# Substitutions in a minibinder against cyclic pyranopterin monophosphate synthase

The target was cyclic pyranopterin monophosphate synthase.

Target sequence: MGKEDSPLTHFDAAGRPRMVDVTQKAETAREAVASGFVRMSAEALEIVRTRRGKKGDAAATAELAGVMGAKRAADLIPLCHPLPLSSVAVEAAPDEAAGGVRVTARVKTTARTGVEMEALAAVSVACLTLYDMLKAADRSMSIETVALVEKTGGASGDYRRDGDS

Starting minibinder sequence: GFDPMIEVLEELKFDELSPDMIVHIVEIVAKVYEENSENEEGKKTMKKLKKLVKENAKKMDQKQKKEALQIMIELLQ

Computed backbone of the complex, before any changes:
């Protein structure tokens, strides 16, 4: 094996783009969880909570868009490879105490590489969809703290973000 | 209101969806359909869900089929 901390690269020594070579890694169960938050006015949050937006159910639409985002991560992120995904679960849940909608995505596969980017893409696309559907009610919404929460599987080991639930 | 959600469903390549993703999609749509079961948009969405499940039935195990069907039966009540 190369050095234990040597990541695969997307460029050759001449600086030219190349596909990441993953043929040397074992296929293992891989899982990643990401989260994000869309801060919004009480008016916008009520629209989400009651499912009465003029463009339809903002939370459900964002959840579906997040599934699409996970599947299309390789289309959006230049160095991300297409991966077949065995599970994508996206939840957009209103949180009145925090003043917004919390988005989480859990992505699973069996592959030679992890699914962190797919989970992050799912959350990001869901958050953008919430903004798009609610912007008439609140142009001042912000998408905050899009982050990897945990990942499991793979040779580089597991990860869990401190202080997150 | 179902137009953005129907648009997203049409962009999903159903032949590339895993059984777990199909069940999750059914769950998401079920939350919306319950409030809109009698309008034309709700009927179109349910038709698309039925097609999705039917086209992918071969790759679903018995538990996944039961779960998806139970969700859809509850919507029709």
């Amino acid at each position: 094996m190369g050095k234990e901390d040597s990541p695969l690269t997307h460029f050759d020594a001449a600086g030219r783009p190349r596909m990441v070579d993953v043929t040397q890694k074992a296929e293992t169960a891989r899982e990643a969880v990401a989260s994000g938050f869309v801060r919004m006015s009480a008016e916008a949050l009520e629209i989400v909570r009651t499912r009465r937006g003029k463009k339809g159910d903002a939370a459900a639409t964002a959840e579906l868009a997040g599934v699409m985002g996970a599947k299309r991560a390789a289309d959006l992120i230049p160095l991300c490879h297409p991966l077949p995904l065995s599970s994508v679960a996206v939840e957009a849940a209103p949180d009145e105490a925090a003043g917004g909608v919390r988005v989480t995505a859990r992505v699973k596969t069996t592959a030679r590489t992890g699914v962190e980017m797919e989970a992050l893409a799912a959350v990001s696309v869901a958050c953008l969809t919430l903004y798009d559907m609610l912007k008439a009610a609140d142009r001042s919404m912000s998408i905050e703290t899009v982050a990897l929460v945990e990942k499991t599987g793979g040779a580089s080991g597991d990860y869990r973000r401190d202080g997150d639930s | 209101g179902f137009d953005p959600m129907i648009e997203v469903l049409e962009e999903l390549k159903f032949d590339e969806l895993s059984p777990d993703m199909i069940v999750h999609i059914v769950e998401i749509v079920a939350k919306v359909y319950e409030e809109n079961s009698e309008n034309e948009e709700g009927k179109k969405t349910m038709k698309k869900l039925k097609k999705l499940v039917k086209e992918n039935a071969k790759k679903m195990d018995q538990k996944q089929k039961k779960e998806a069907l139970q969700i859809m039966i509850e919507l029709l009540q």

All structures and outcomes described here were computed, and none was measured in an experiment.

## L17R

The first variant replaced L17, a binder loop residue that rested against the target's K71, with arginine. Computed binding fell sharply relative to the starting design. The variant could not be placed reliably on the target, so its contacts were unknown. Leucine can lie along the hydrocarbon portion of a lysine side chain, whereas arginine would bring a positive charge toward the target's K71 and R72, and repulsion was a plausible cause. The starting design remained the running best.

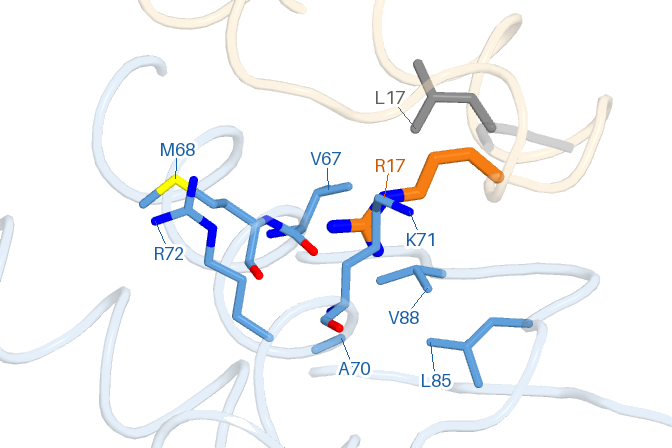
Binder substitution L17R, overlaid on the earlier design's pose near target M68, K71, R72 and L85, with the old side chain in gray, the new one in orange and target residues in blue. Here and below, any dashes link polar atoms that lie close in one sampled model; a bond that most other predictions lack is treated as absent in the text.

## E16P

In the same binder loop, E16 only grazed the target's K71 and was changed to proline. The predicted effect was strongly negative, and no dependable pose emerged. So marginal a contact seemed insufficient to explain the loss. Proline restricts the backbone and lacks an amide hydrogen, so it may have distorted the loop, besides removing a negative charge near a lysine. The substitution was discarded.

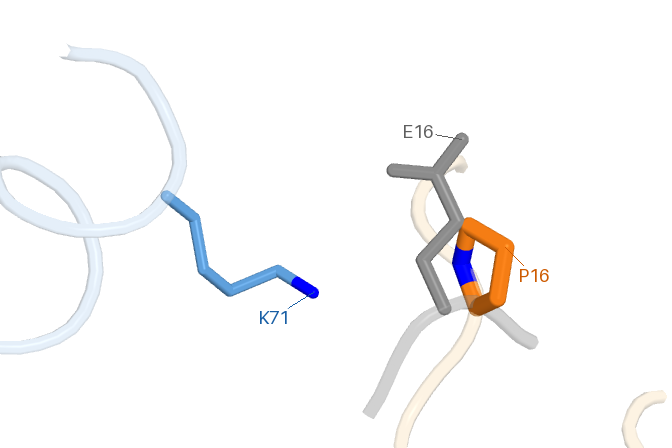
Binder substitution E16P beside target K71.

## D15E and E35S

This variant combined D15E, at a binder loop position with no persistent target contact, and E35S, in the second helix, where glutamate had brushed the target's R51. It came out ahead in the prediction and became the running best.

The binder's E15 still made no lasting contact, but S35 settled against R51. Elsewhere, binder F2 and M5 gained contacts with target G56 and A60, respectively, while binder M21 lost its contact with K71. The smaller serine may have allowed a closer approach at this edge of the site, although neither substitution could be credited individually.

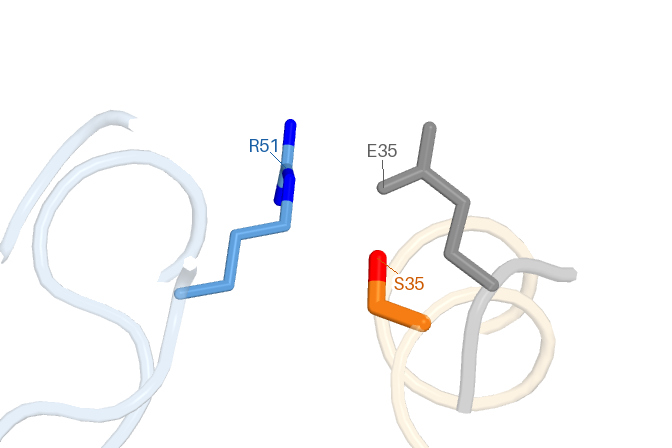
Binder substitution E35S beside target R51, with the old binder overlaid on the new pose.

## P4A and Q70E

P4, in the binder's first helix, lay against target K55 and M133, whereas Q70, in its fourth helix, had no regular contact with the target. With alanine and glutamate in these positions, predicted binding was reduced.

Neither new residue engaged the target consistently. The contacts from binder F2 to G56 and from M5 to A60 disappeared, although M21 returned to K71. Loss of the proline ring's packing was a likely explanation, but this pair alone could not exclude an effect of Q70E. Neither substitution was kept.

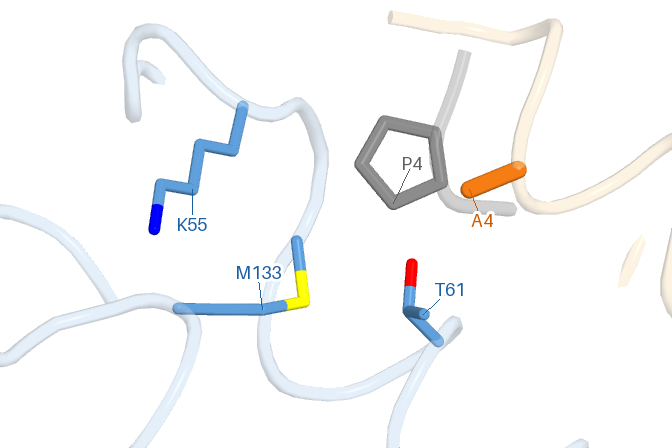
Binder substitution P4A, from the variant that also carried Q70E, with target K55, T61 and M133.

## P4A

P4A was next made alone, again removing the binder proline that touched target K55 and M133. This variant also came out behind the running best in the prediction, showing that Q70E was not needed for a decline.

A4 reached M133 but not K55, and binder F2 again left G56. A backbone hydrogen bond from binder E16 to K71 and renewed packing of M21 against K71 did not compensate. Proline probably offered a better-fitting nonpolar surface, and it may also have helped define the start of the helix. It was retained.

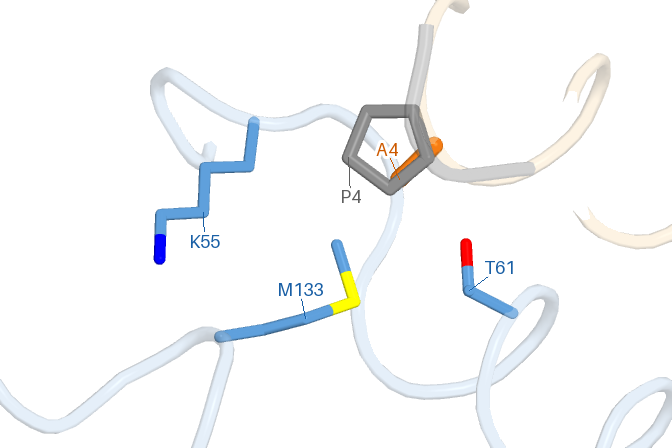
The single binder substitution P4A with target K55, T61 and M133.

## M5S and E11T

Both substitutions fell in the binder's first helix, where M5 contacted target A60 and L64, and E11 formed a salt bridge with target R72. Computed binding went down steeply, leaving no trustworthy pose.

Serine would be too short and polar to replace methionine on a hydrophobic surface, and threonine could not supply the charge for the salt bridge. Both also favor helices less than the residues they replaced. Either change could have accounted for the loss, and the running best was unchanged.

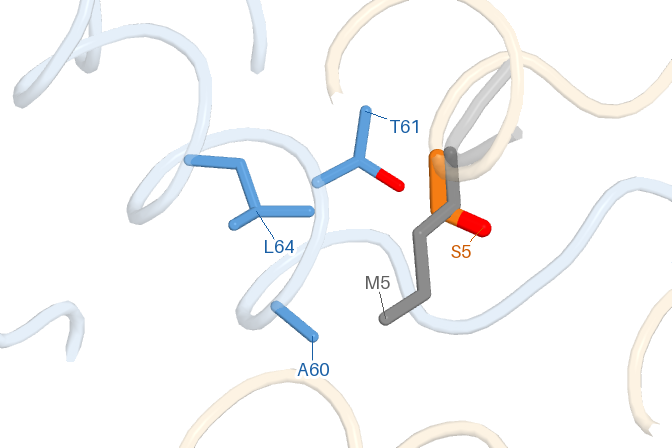
Binder substitution M5S with target A60, T61 and L64.

## L52V

L52, in the binder's third helix, made no sustained contact with the target and was shortened to valine. The predicted effect was positive, and the variant became the running best, carrying D15E and E35S with it.

V52 was likewise out of contact, so the interface did not explain the gain. An adjustment in the packing of the binder's own helices was possible but remained conjecture.

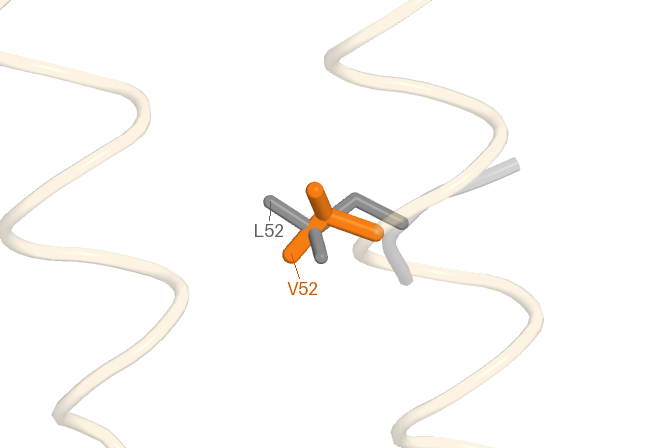
Binder substitution L52V, with no target residue near enough to be drawn.

## D20N

D20, in the binder's second helix, lay against the target's strand residue S87 and formed a hydrogen bond with it. Its replacement by asparagine was predicted to be harmless, with binding about the same as that of the running best.

N20 stayed against S87 without the hydrogen bond, and binder H24 added packing against target V90. Neither the charge nor that bond therefore seemed essential when a polar residue of similar size took over. The substitution offered no clear advantage and was not carried forward.

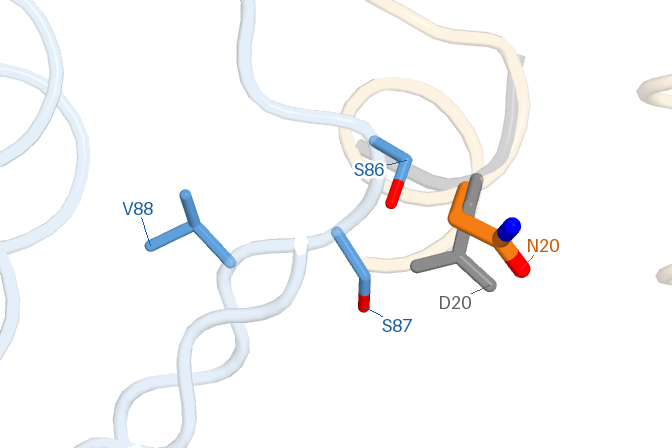
Binder substitution D20N with target S86, S87 and V88.

## F14D

F14, at the end of the binder's first helix, had no stable contact with the target and was replaced by aspartate. Predicted binding was improved, and this variant became the running best.

D14 did not engage the target either, but the adjoining loop changed its contacts. Binder E15 now lay against K71 and formed a salt bridge with R72. Binder E16 exchanged its packing and salt bridge with K71 for a backbone hydrogen bond to the same residue, and binder L12 lost contact with target L64. The benefit was probably indirect: aspartate may have favored a different loop conformation while adding negative charge near a basic part of the target.

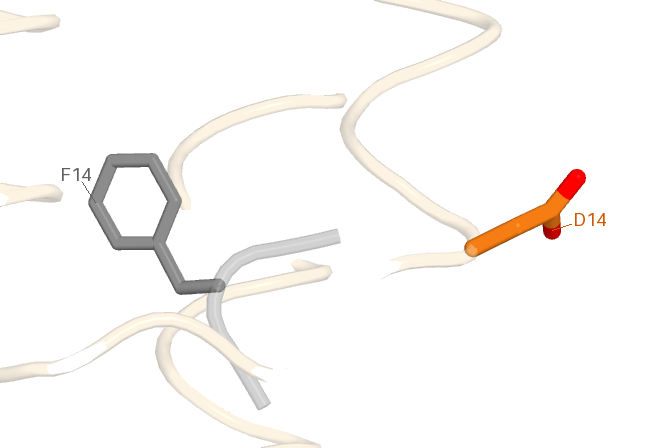
Binder substitution F14D, with the old binder overlaid on the new pose and no target residue near enough to be drawn.

## L12V and H24V

Valine was introduced at two binder positions. L12, in the first helix, rested on target M68, while H24, in the second, lay against target A89 and formed a hydrogen bond with the backbone of V90. The variant came out far behind in the prediction and had no credible pose.

Valine has less reach than leucine and cannot make histidine's side-chain hydrogen bond, so both attachments may have suffered. Their separate contributions could not be resolved, and neither substitution was adopted.

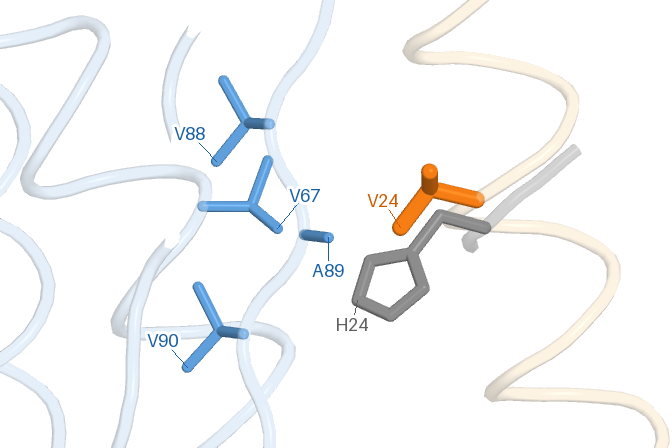
Binder substitution H24V with target V67, V88, A89 and V90.

## I28L

I28, in the binder's second helix, fitted against the target's helical residues A60, E63 and L64. Exchanging it for its isomer leucine was predicted to be very harmful.

L28 kept E63 and L64 but lost A60. Binder M5 also lost A60 and L64, and binder V29 lost L64, whereas V8 gained target A65. Because size and hydrophobicity were essentially conserved, the result pointed to shape: moving the side-chain branch apparently disturbed the neighboring nonpolar contacts. Isoleucine was kept.

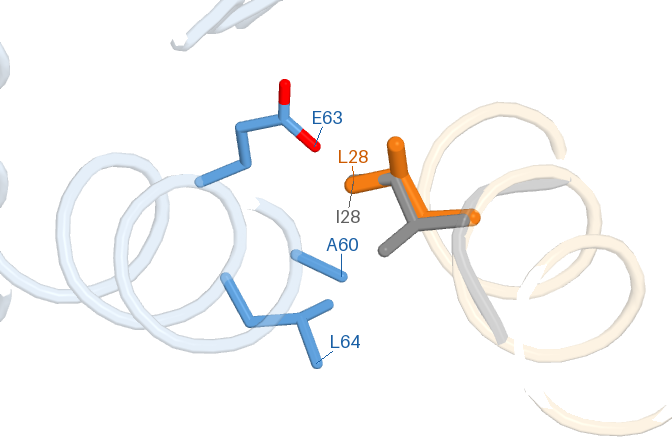
Binder substitution I28L with target A60, E63 and L64.

## L9V

L9, in the binder's first helix, also bore on target L64 and was changed to valine. Computed binding dropped greatly.

V9 made only a glancing contact with L64, and a new contact between binder M21 and target S87 did not offset this. The shorter side chain probably left a gap in the hydrophobic cluster, suggesting that this position required reach as well as nonpolar character. The running best stood.

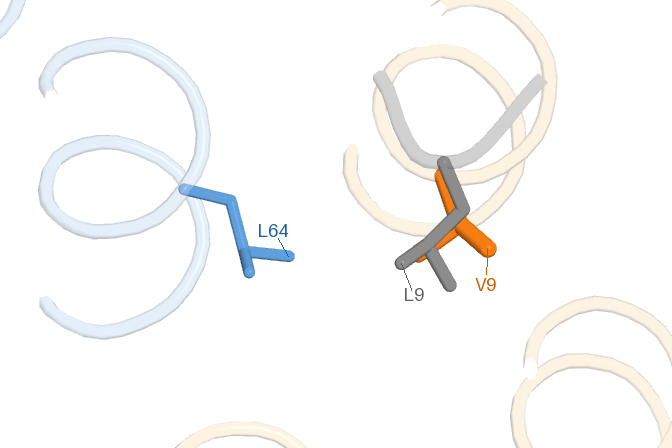
Binder substitution L9V beside target L64.

## M5Y and D20L

In the running best, binder M5 contacted target A60, T61 and L64, and binder D20 was packed against and hydrogen-bonded to target S87. Replacing them with tyrosine and leucine had a strongly negative predicted effect, and no reliable pose was obtained.

A rigid aromatic ring may not have fitted where flexible methionine did, and leucine may have been poorly suited to a polar partner. Loss of the hydrogen bond alone was an unlikely explanation, since D20N had lost it harmlessly. The cause could not be assigned to either position, and both substitutions were dropped.

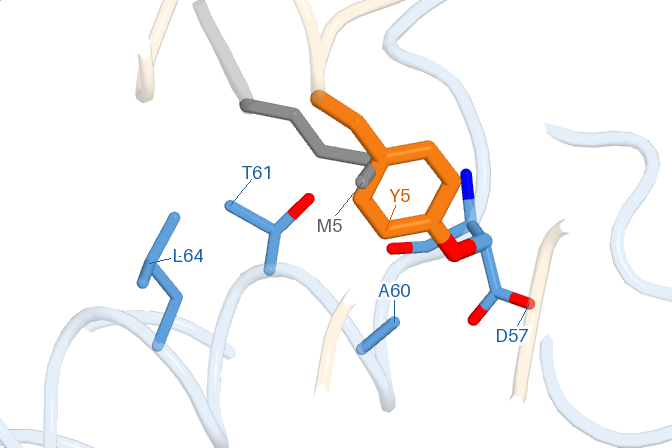
Binder substitution M5Y with target D57, A60, T61 and L64.

## V8N

V8, in the binder's first helix, sat against target L64 and was replaced by asparagine. Predicted binding was greatly reduced, and the complex could not be modelled with confidence. An amide pressed against leucine would give up hydrogen bonds to water without finding a replacement partner, which probably made it unsuitable here. Valine remained in the running best.

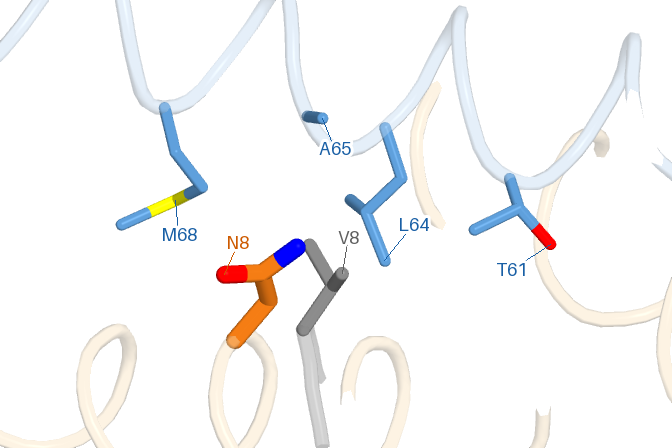
Binder substitution V8N with target T61, L64, A65 and M68.

## I28S

Binder I28, which spanned target A60, E63 and L64, was this time changed to serine. The variant fell far behind the running best in the prediction and was not retained.

S28 scarcely reached L64, and binder L9 and V29 both lost that residue. New contacts from binder V8 to A65 and from M21 to V67 did not make up the difference. Together with I28L, this suggested that the position needed both the nonpolar bulk and the particular shape of isoleucine.

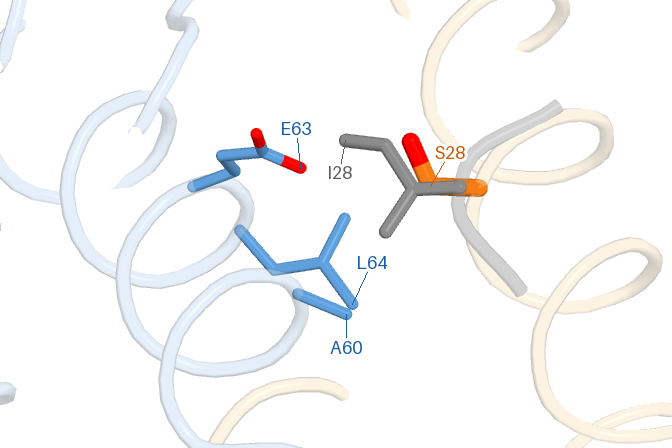
Binder substitution I28S with target A60, E63 and L64.

## I25L

I25, in the binder's second helix, was another neighbor of target L64 and was changed to leucine. Computed binding went down by a wide margin, and the substitution was not adopted.

L25 still touched L64 and additionally reached target V67, but binder V29 lost its contact with L64. These changes only partly explained so large a decline. As at position 28, altered branching may have upset a close fit, and an added contact did not signify a better interface.

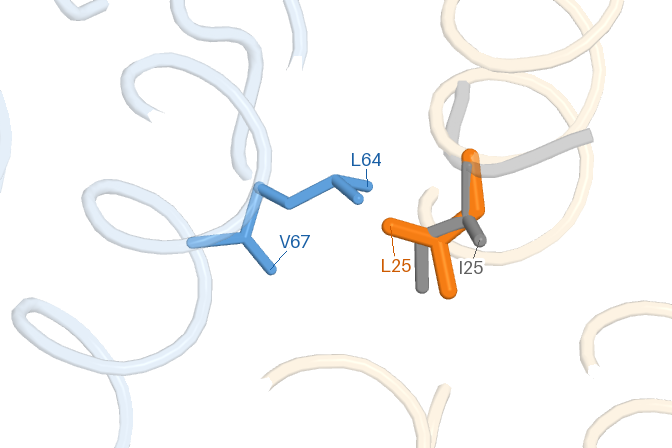
Binder substitution I25L with target L64 and V67.

## The resulting design and the target's preferences

The best design overall was the F14D variant, which also carried D15E, E35S and L52V. Its predicted binding was far better than that of the starting design, and its interface was modelled with confidence.

Final minibinder sequence: GFDPMIEVLEELKDEELSPDMIVHIVEIVAKVYESNSENEEGKKTMKKLKKVVKENAKKMDQKQKKEALQIMIELLQ

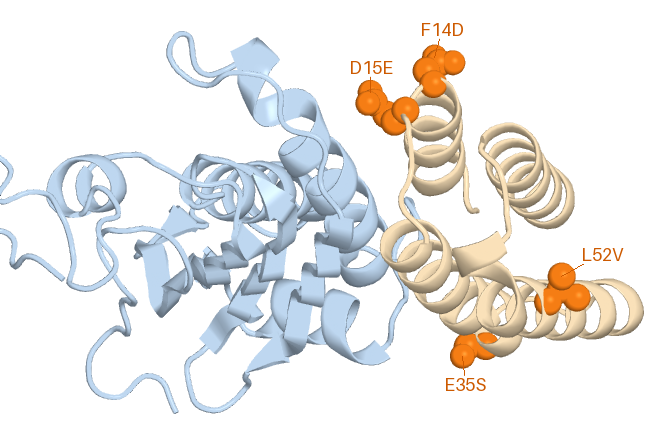
The final complex, with the target in pale blue, the binder in pale orange and side chains differing from the start as orange spheres.

The predictions favored a closely fitted hydrophobic cluster around target L64, formed by binder M5, V8, L9, I25, I28 and V29. Single substitutions supported a nonpolar residue at position 8, the reach of leucine at 9, and isoleucine over leucine at 25 and 28. Proline was preferred to alanine at position 4, beside target M133. The value of M5, E11, L12 and H24 was less certain, because they were altered only in pairs.

Around this core, the favored design presented binder L12 to target M68, M21 to K71, L85 and V88, and the acidic E11 and E15 to R72. Polar binder residues met the target's strand: S18 and H24 formed hydrogen bonds with the backbone of S86 and V90, respectively, and either aspartate or asparagine served at position 20, beside S87.

The predictions argued against arginine at binder position 17, proline at 16, and shortened, polar or differently branched side chains around target L64. They favored preserving that core and varying the periphery or positions outside the interface, where all the gains arose.